# Computed binding of a nanobody series to the PARP catalytic domain-containing protein of the *Acinetobacter calcoaceticus/baumannii* complex

Target, possibly one domain of the full protein: MYTQNDIQAYFEHLQNIDNSELNHPLYQNSNIFFHGTSLENYKKILKSGFKKEHSQFQACYFNKSIRISQKYAISKSETSPVLIAVNLDFIFSNEEYKEKYQLKDTDLKIHSDIPADKIIHVIYL

Starting nanobody, numbered sequentially from its first residue: EVQLVESGGGLVQPGGSLRLSCAASDYTLSTSVVGWYRQAPGKGREFVAAITIFSMARYADSVKGRFTISRDNSKNTVYLQMNSLRAEDTAVYYCAARHQSDPETRYWGQGTQVTVSS

Computed backbone of the complex, before any changes:
């Protein structure tokens, strides 16, 4: 299980290397994904979780790449972008969800609500 | 006490360049989002540029292509390179820092004056 300290060490790793997040164990060996958004939206997500009904395709969206999720966050808010780290083990380990997600490259789309207690870290950008 | 100190402001002709620095004491900038803001007389403070803890920059539309924000964590300093300066860039420029884990607290410098005038 990856802790908040493990996420922080990952961020420090990315600051000191040529941005090769693909070679880090947290990227390769975990189901930790990122959601980039505004602080305003994060406050709503913290209260109610990620809700698929609030999106165009009835899905919640995540990305394995911090770099890509960071771009999403900035596009959602010039002044208060945030990056949310979420543990999605329950999606990949449970047969119930086998037909409810699509992973293409680093983009993960999940056709289910994601509870707020799956959030393990937030970074204010 | 946390202190951010801007430097590098001054008087410059249109089309000229300036490099602003924001240096921190009693505070580590490498774990902070650092931004530049500006305020012209009688106006509100407006966003200019910011750099994330992962060194991704963002800019206000009015300065894109002319200004570049960068950080040097070994010197605990953030820079704003301002090229192709225009009269409308005249303002007091402030740096601000916010720790990546803190949504509420933002530290501000005292500001440095930039004047673009013939």
């Amino acid at each position: 299980m990856y802790t908040q300290n493990d996420i922080q060490a990952y961020f420090e790793h990315l600051q000191n290397i040529d941005n090769s997040e693909l070679n880090h164990p947290l990227y390769q060996n975990s189901n930790i994904f990122f959601h980039g958004t505004s602080l305003e939206n994060y406050k709503k997500i913290l209260k109610s979780g990620f809700k698929k009904e609030h999106s165009q395709f009835q899905a919640c969206y995540f990305n394995k790449s911090i770099r890509i999720s960071q771009k999403y966050a900035i596009s959602k808010s010039e002044t208060s972008p945030v990056l949310i780290a979420v543990n999605l083990d329950f999606i990949f380990s449970n047969e119930e969800y086998k037909e409810k997600y699509q992973l293409k490259d680093t983009d993960l789309k999940i056709h289910s609500d994601i509870p707020a207690d799956k959030i393990i870290h937030v970074i204010y950008l | 006490e946390v202190q951010l100190v801007e430097s590098g402001g001054g008087l410059v002709q249109p089309g000229g360049s300036l490099r602003l620095s924001c240096a921190a004491s009693d505070y580590t900038l490498s774990t902070s989002v650092v931004g530049w803001y500006r305020q012209a007389p009688g106006k509100g403070r407006e966003f200019v540029a910011a750099i994330t803890i992962f060194s991704m920059a963002r800019y206000a539309d009015s300065v894109k292509g002319r200004f570049t924000i960068s950080r040097d964590n070994s010197k605990n300093t953030v820079y704003l390179q301002m090229n192709s300066l225009r009269a409308e860039d005249t303002a007091v420029y402030y740096c601000a820092a916010r720790h990546q884990s803190d949504p509420e607290t933002r530290y501000w410098g005292q500001g440095t004056q930039v004047t673009v005038s013939s």

Every structure and every outcome below was computed, taken from a model's own scoring of the interface, and none was measured.

## CDR1 and the end of CDR3

The first design carried two substitutions in the starting nanobody, its first parent: leucine in place of Ser30 in CDR1 and leucine in place of Asp102 in CDR3. It came out behind the parent in the prediction. Ser30 had only grazed the target's Gln15, and Leu30 did no more. Asp102 had lightly touched the target's Tyr124, a contact that Leu102 lost. The binder's Ile53 gained packing against Gln15, without evident benefit. One possible reason is that neither leucine found a hydrophobic partner, but the pair was not separated.

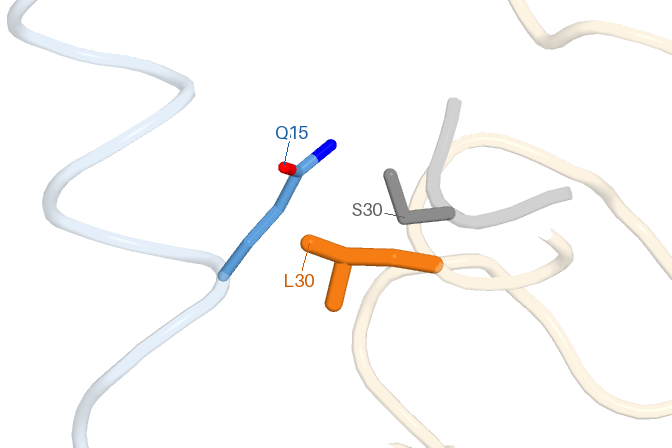
Leucine in place of Ser30 in the binder, with the old side chain gray, the new one orange and the target's Gln15 blue. Here and below, any dashes link polar atoms that lie close in one sampled model; the text goes by what most predictions agree on, which may be fewer bonds.

## CDR2 across the helices and strands

The next design had isoleucine in place of Phe54, in CDR2. Computed binding went down sharply, and the parent was kept. Phe54 had sat among the target's Phe11, Leu14, Ile66, Gln70, Ile123 and Leu125, a largely hydrophobic group drawn from two helices and the last strand. For Ile54 the model gave no pose reliable enough to read contacts from. Isoleucine is hydrophobic too, so that property alone was not sufficient. Its lack of a ring and its branching close to the backbone may have suited this site poorly.

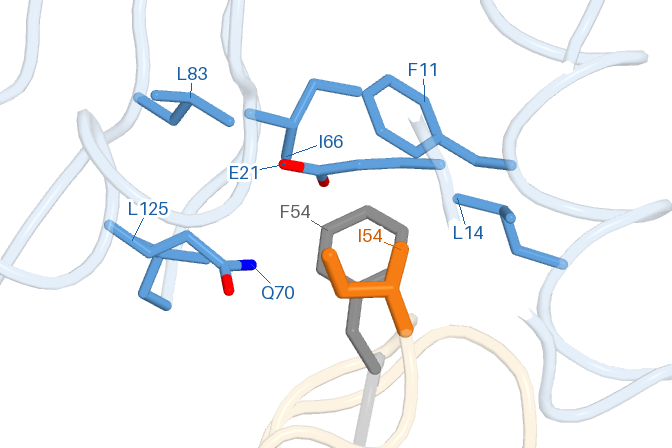
Isoleucine in place of Phe54, with the target's Phe11, Leu14, Glu21, Ile66, Gln70, Leu83 and Leu125.

Phenylalanine in place of Met56, also in CDR2, was tried next. This design fell behind the parent in the prediction. Met56 had packed against the target's Gln70, Lys71 and Ile74 along one helix, and Phe56 touched the same three residues. What changed was next door, where the binder's Phe54 lost its packing on Ile123. The bulkier, stiffer ring may have disturbed that neighbor.

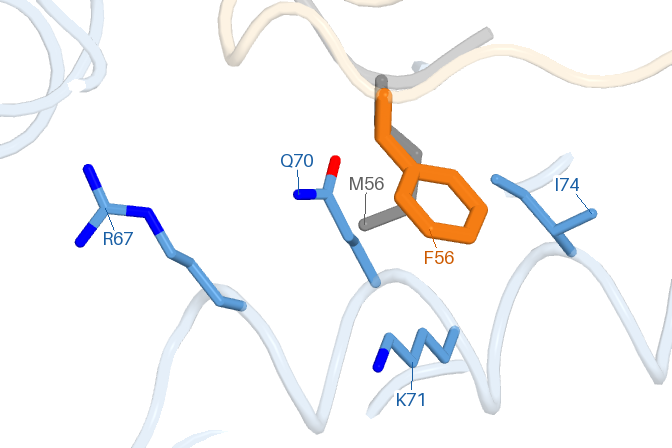
Phenylalanine in place of Met56, with the target's Arg67, Gln70, Lys71 and Ile74.

Another single substitution put isoleucine in place of Arg58, toward the end of CDR2. The predicted outcome was far worse, so the parent stood. Arg58 had packed on the target's Ile74, Glu78 and Pro81, and its side chain had hydrogen-bonded to the backbone of Glu78 and Leu125. No dependable pose was obtained for Ile58. An isoleucine side chain cannot form hydrogen bonds, which probably accounts for at least part of the drop.

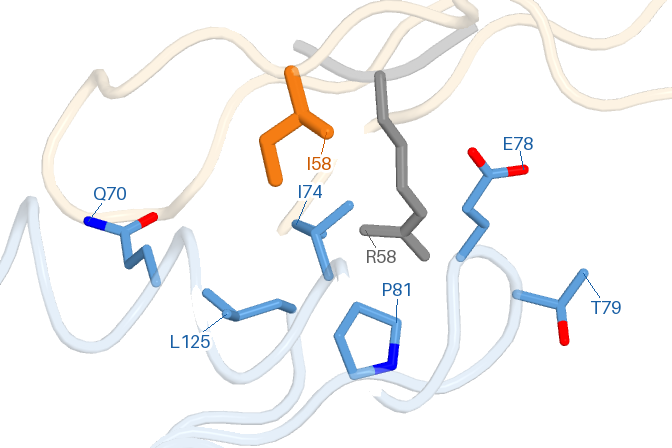
Isoleucine in place of Arg58, with the target's Gln70, Ile74, Glu78, Thr79, Pro81 and Leu125.

Two neighboring positions then changed together, with tyrosine in place of Met56 and asparagine in place of Arg58. Again computed binding went down by a large margin. The parent's Met56 had covered Gln70, Lys71 and Ile74 of the target, while Arg58 had reached Ile74, Glu78, Pro81 and Leu125. The model settled on no trustworthy arrangement for either replacement. Asparagine is polar but much shorter than arginine and uncharged, so it may not have replaced those contacts. The share owed to Tyr56 is unknown.

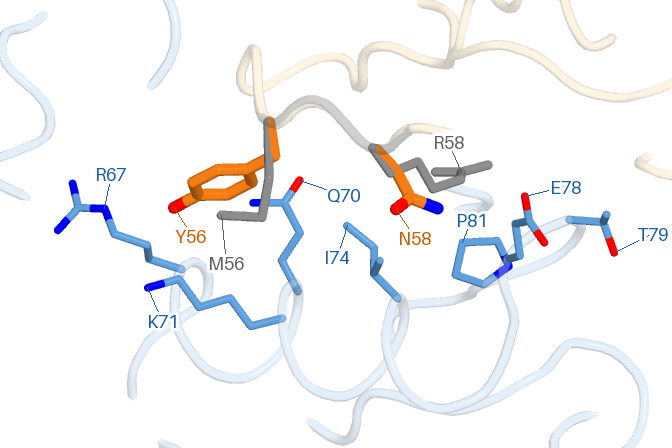
Tyrosine in place of Met56 and asparagine in place of Arg58, laid onto the parent's pose, with the target's Arg67, Gln70, Lys71, Ile74, Glu78, Thr79 and Pro81.

The following design combined leucine in place of Met56 with methionine in place of Pro103, in CDR3. It ranked below the parent in the prediction. Met56 had lain on the Gln70, Lys71 and Ile74 stretch of the target, and Pro103 had packed on the target's Tyr124. The modelled pose was too uncertain to show what became of either contact. Both new residues are hydrophobic, so polarity does not explain the result, and the two effects cannot be told apart.

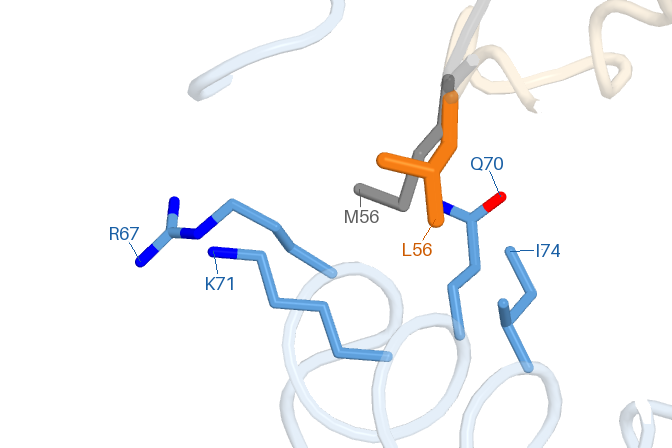
Leucine in place of Met56, with the target's Arg67, Gln70, Lys71 and Ile74.

## CDR1 beside the first helix

Isoleucine in place of Ser30 came next, on its own. Predicted binding was about level with the parent, which was retained. Ser30 had barely met the target's Gln15, whereas Ile30 packed against it. The extra contact was with a polar side chain, which may be why the larger hydrophobic residue brought no computed gain.

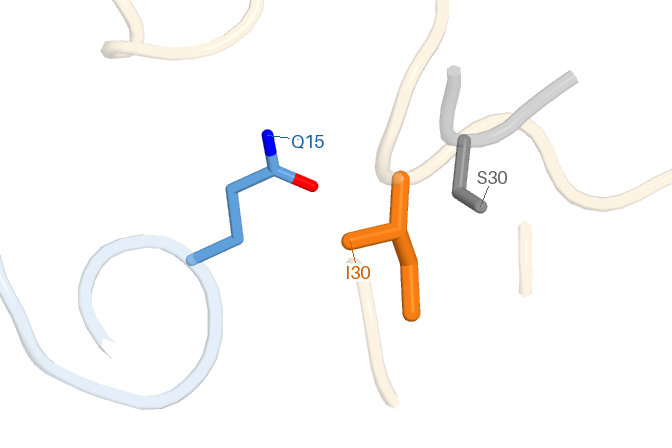
Isoleucine in place of Ser30, with the target's Gln15.

Two more CDR1 substitutions were made together: arginine in place of Thr31 and threonine in place of Val33. Computed binding went up, and both were carried forward in a new parent. Thr31 had made no steady contact, and Arg31 only brushed the target's Gln15. Val33 had packed on the target's Leu125. Thr33 kept that packing and its side chain added a hydrogen bond to the backbone of Tyr124. The added bond may have helped, as threonine has a hydroxyl that valine lacks, but the pair was not split.

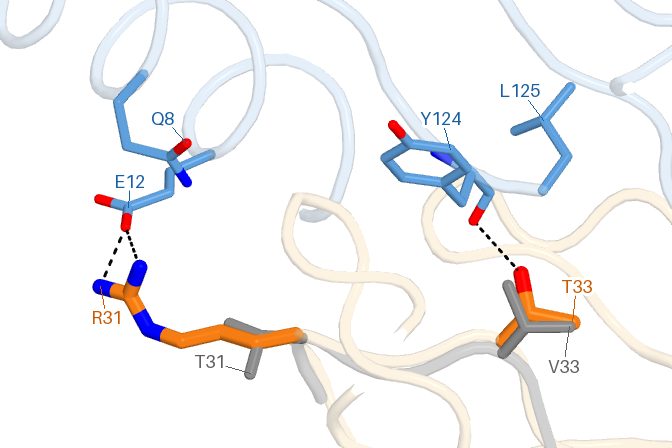
Arginine in place of Thr31 and threonine in place of Val33, with the target's Gln8, Glu12, Tyr124 and Leu125.

From this parent, a design took leucine in place of Arg31 and aspartate in place of Phe54. The prediction placed it far behind. Arg31 had contributed little visible contact, while Phe54 had still filled the hydrophobic group around the target's Phe11, Leu14, Ile66 and Leu125. Neither new residue had a pose that could be relied on. A negatively charged aspartate is a poor match for such surroundings and may have been the larger problem, although Leu31 changed alongside it.

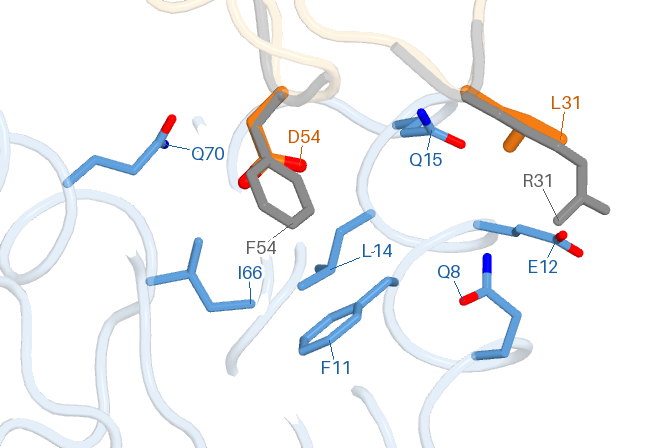
Leucine in place of Arg31 and aspartate in place of Phe54, laid onto the parent's pose, with the target's Gln8, Phe11, Glu12, Leu14, Gln15, Ile66 and Gln70.

## CDR3 along the last strand

Attention moved to CDR3 with a single substitution, tyrosine in place of Gln100. It came out ahead in the prediction and became the parent. Gln100 had hydrogen-bonded to the target's Gln8, and its backbone had paired with the backbone of Tyr124. Tyr100 retained both interactions and also packed on the target's Gln8, Phe11 and Ile123. An aromatic ring that can still hydrogen-bond seems to suit this mixed polar and hydrophobic spot.

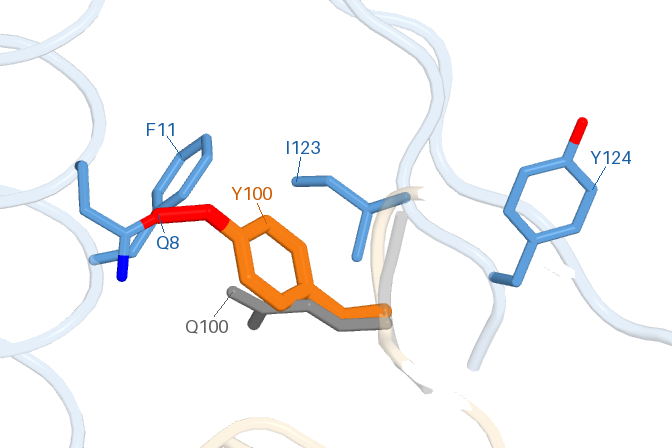
Tyrosine in place of Gln100, with the target's Gln8, Phe11, Ile123 and Tyr124.

The next design joined valine in place of Phe54 to lysine in place of Tyr100. Predicted binding collapsed relative to the parent. Phe54 and Tyr100 had both packed on the target's Phe11 and Ile123, one from CDR2 and the other from CDR3. No firm pose emerged for the replacements. Valine is much smaller than phenylalanine, and lysine swaps an aromatic ring for a charged chain, so either could have cost hydrophobic contact.

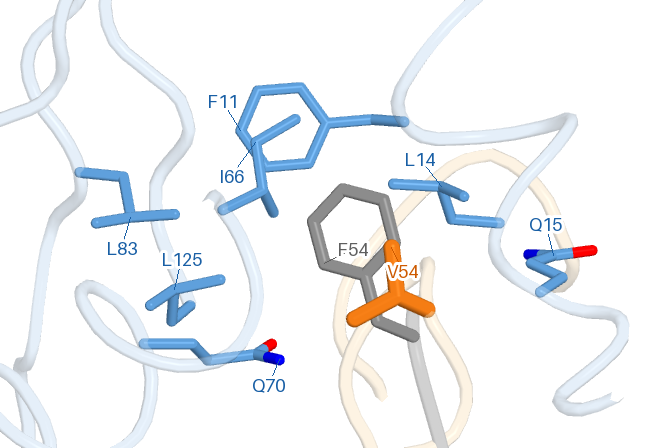
Valine in place of Phe54, with the target's Phe11, Leu14, Gln15, Ile66, Gln70, Leu83 and Leu125.

Glycine in place of Thr52, in CDR2, was paired with tryptophan in place of Tyr100. The design was behind its parent by computed binding. Thr52 had hydrogen-bonded to the target's Gln70 and packed on Leu125, and Gly52 did neither. Trp100 touched more of the target, adding Ile7 and His121, yet lost the hydrogen bond to Gln8. The binder's Arg31 and Ile53 also gained packing, on Gln8 and Phe11. The lost polar contacts may have outweighed all this, but which substitution mattered more is unresolved.

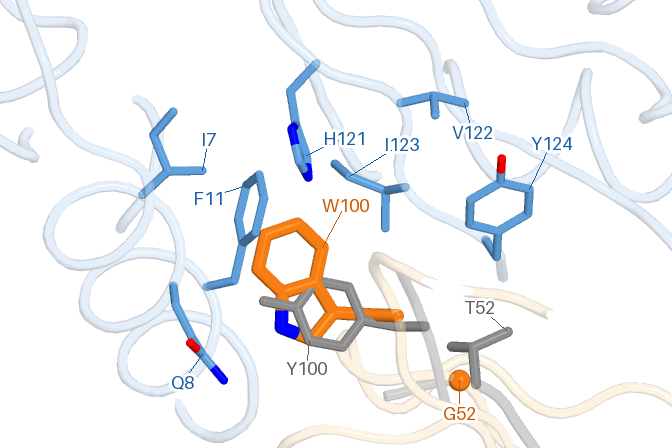
Glycine in place of Thr52 and tryptophan in place of Tyr100, with the target's Ile7, Gln8, Phe11, His121, Val122, Ile123 and Tyr124.

A further pair set arginine in place of Tyr100 and aspartate in place of Ser101. In the prediction it, too, trailed the parent. Arg100 kept the hydrogen bond to the target's Gln8 and formed a salt bridge with Glu12, but the packing on Phe11 and Ile123 was gone. Ser101 had only skimmed Val122 and Tyr124, while Asp101 hydrogen-bonded to Gln8 and His121. The new polar contacts perhaps failed to repay the lost aromatic packing.

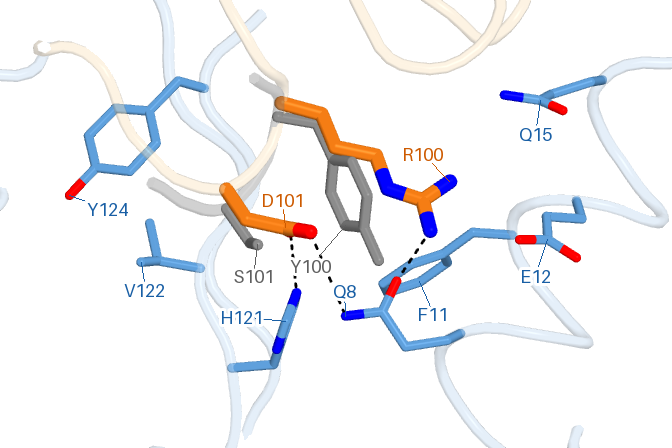
Arginine in place of Tyr100 and aspartate in place of Ser101, with the target's Gln8, Phe11, Glu12, Gln15, His121, Val122 and Tyr124.

Methionine in place of Arg98 and leucine in place of Asp102 were then introduced at the two ends of CDR3. Computed binding dropped steeply. Arg98 had slightly touched the target's Tyr124 and Leu125, and Met98 packed on Tyr124 more fully. Leu102 lost the faint contact Asp102 had made with Tyr124. Elsewhere, the binder's Ile53 gained Ile123 while Phe47 let go of Thr79. These modest shifts do not explain so large a fall.

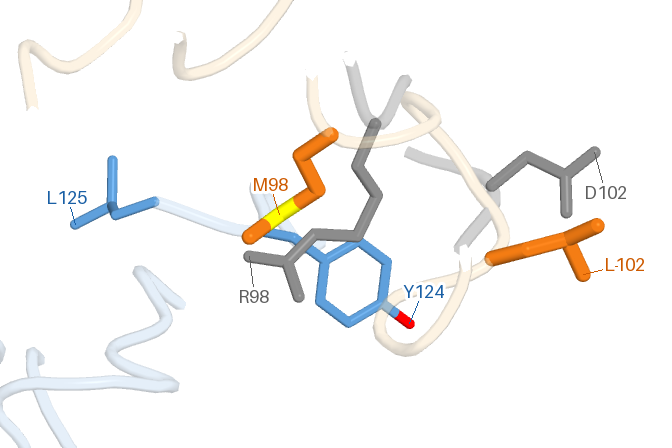
Methionine in place of Arg98 and leucine in place of Asp102, with the target's Tyr124 and Leu125.

## Where CDR2 and CDR3 meet the target's edges

Proline in place of Ser55, in CDR2, was combined with threonine in place of Ser101, in CDR3. The design moved ahead in the prediction, and both substitutions entered the new parent. Ser55 had barely reached the target's Gln15, whereas Pro55 packed on Ile17. Thr101 packed on His121, where Ser101 had made only passing contacts nearby. Phe54 of the binder also gained Leu83, though the backbone of Ile53 lost a hydrogen bond to Gln15. Both new side chains are larger and less polar than serine, which may have favored packing, but their contributions were not isolated.

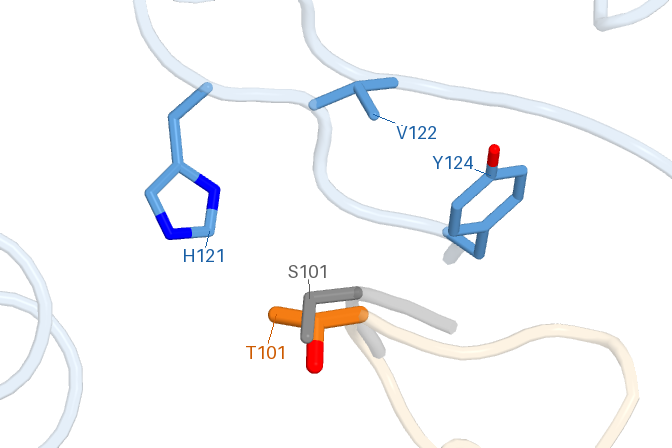
Threonine in place of Ser101, with the target's His121, Val122 and Tyr124.

Lysine in place of Arg31 and leucine in place of Phe54 followed. Computed binding was essentially unchanged, and the parent stayed. Arg31 by now formed a salt bridge with the target's Glu12, and Lys31 preserved it. Leu54 kept Phe11, Leu14 and Gln70 and its backbone hydrogen bond to Arg67, but gave up Ile66, Leu83, Ile123 and Leu125. Small gains by Thr52, Ile53 and Tyr100 may have offset this, though Tyr100 lost Phe11. Leucine, unbranched next to the backbone, was thus tolerated here in a way isoleucine had not been.

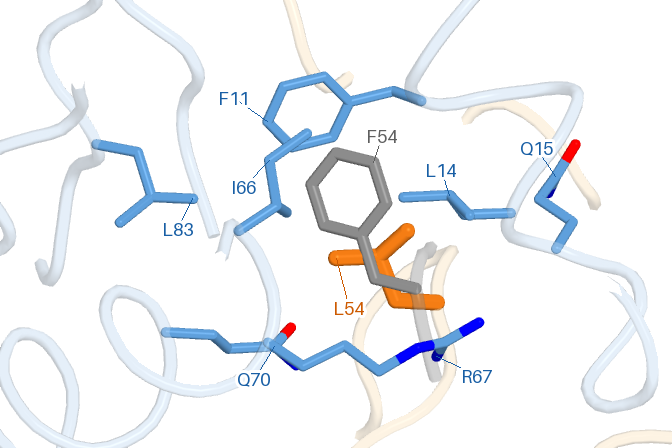
Leucine in place of Phe54, with the target's Phe11, Leu14, Gln15, Ile66, Arg67, Gln70 and Leu83.

Lysine in place of Arg31 appeared again, now with valine in place of Thr101. The predicted result was far below the parent. Lys31 held the salt bridge with the target's Glu12, but Val101 lost the packing on His121. Gains by Ile53 on Gln15 and Arg98 on Tyr124 did not compensate. Since Lys31 had been part of a design that held level, suspicion falls on Val101, which lacks threonine's hydroxyl. The one lost contact still seems small for such a decline.

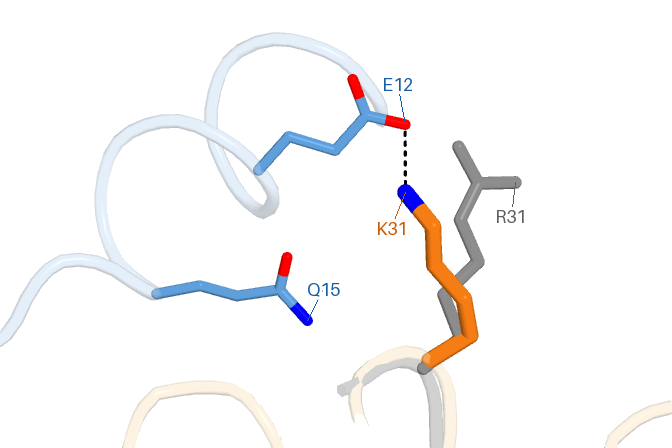
Lysine in place of Arg31, with the target's Glu12 and Gln15.

The last design placed isoleucine in place of Pro55 and threonine in place of Tyr59, just beyond it. It finished behind the parent in the prediction. Ile55 still packed on the target's Ile17, and Thr59 grazed Glu78 just as Tyr59 had. The losses were indirect: the binder's Phe54 let go of Leu83, and Thr101 let go of His121. Proline is more rigid than isoleucine, which might have helped hold the loop, but the change at Tyr59 leaves that open.

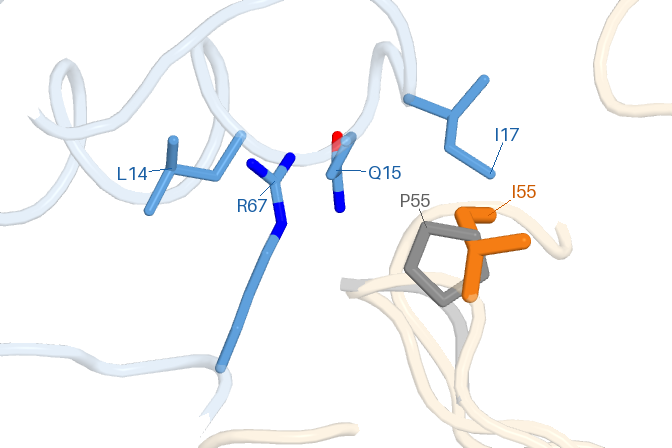
Isoleucine in place of Pro55, with the target's Leu14, Gln15, Ile17 and Arg67.

## The complete interface

The best design overall was therefore the last parent, with Arg31, Thr33, Pro55, Tyr100 and Thr101. Its computed binding was far ahead of the starting nanobody's, and its interface was modelled with confidence.

Final nanobody: EVQLVESGGGLVQPGGSLRLSCAASDYTLSRSTVGWYRQAPGKGREFVAAITIFPMARYADSVKGRFTISRDNSKNTVYLQMNSLRAEDTAVYYCAARHYTDPETRYWGQGTQVTVSS

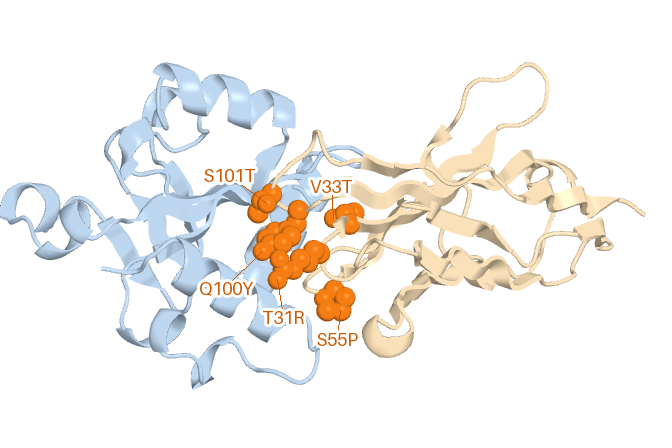
The whole final complex, with the target pale blue, the binder pale orange and the side chains that differ from the start shown as orange spheres.

## What this target wants from a binder

The predictions favor a large hydrophobic side chain at position 54, set among the target's Phe11, Leu14, Ile66, Leu83, Ile123 and Leu125. Phenylalanine served throughout, and leucine held level in a paired design. Isoleucine alone was costly, and valine and aspartate appeared only in pairs that fell far behind.

Position 58 favors arginine, which packs beside Glu78 and hydrogen-bonds to the target's backbone. Isoleucine lost heavily there, as did a pair containing asparagine. Methionine is favored at 56, along Gln70, Lys71 and Ile74. Phenylalanine was worse there by itself, and tyrosine and leucine did poorly in company.

At position 100, tyrosine is the clearest single gain, packing on Phe11 and Ile123. Lysine, arginine and tryptophan all trailed, each with a second substitution. Arginine at 31 can pair with the acidic Glu12, and lysine keeps that bridge. Threonine at 33 arrived with Arg31, so their separate merits remain unknown. The same caution applies to Pro55 and Thr101, which pack on Ile17 and His121.

Substitutions best avoided, on this evidence, are charged or β-branched residues at 54 and the loss of arginine at 58. Leucine at 102 featured in two designs that fell behind, though never alone. Added contacts were also a poor guide by themselves: Ile30 gained one without improving computed binding, and Trp100 gained several in a design that lost ground.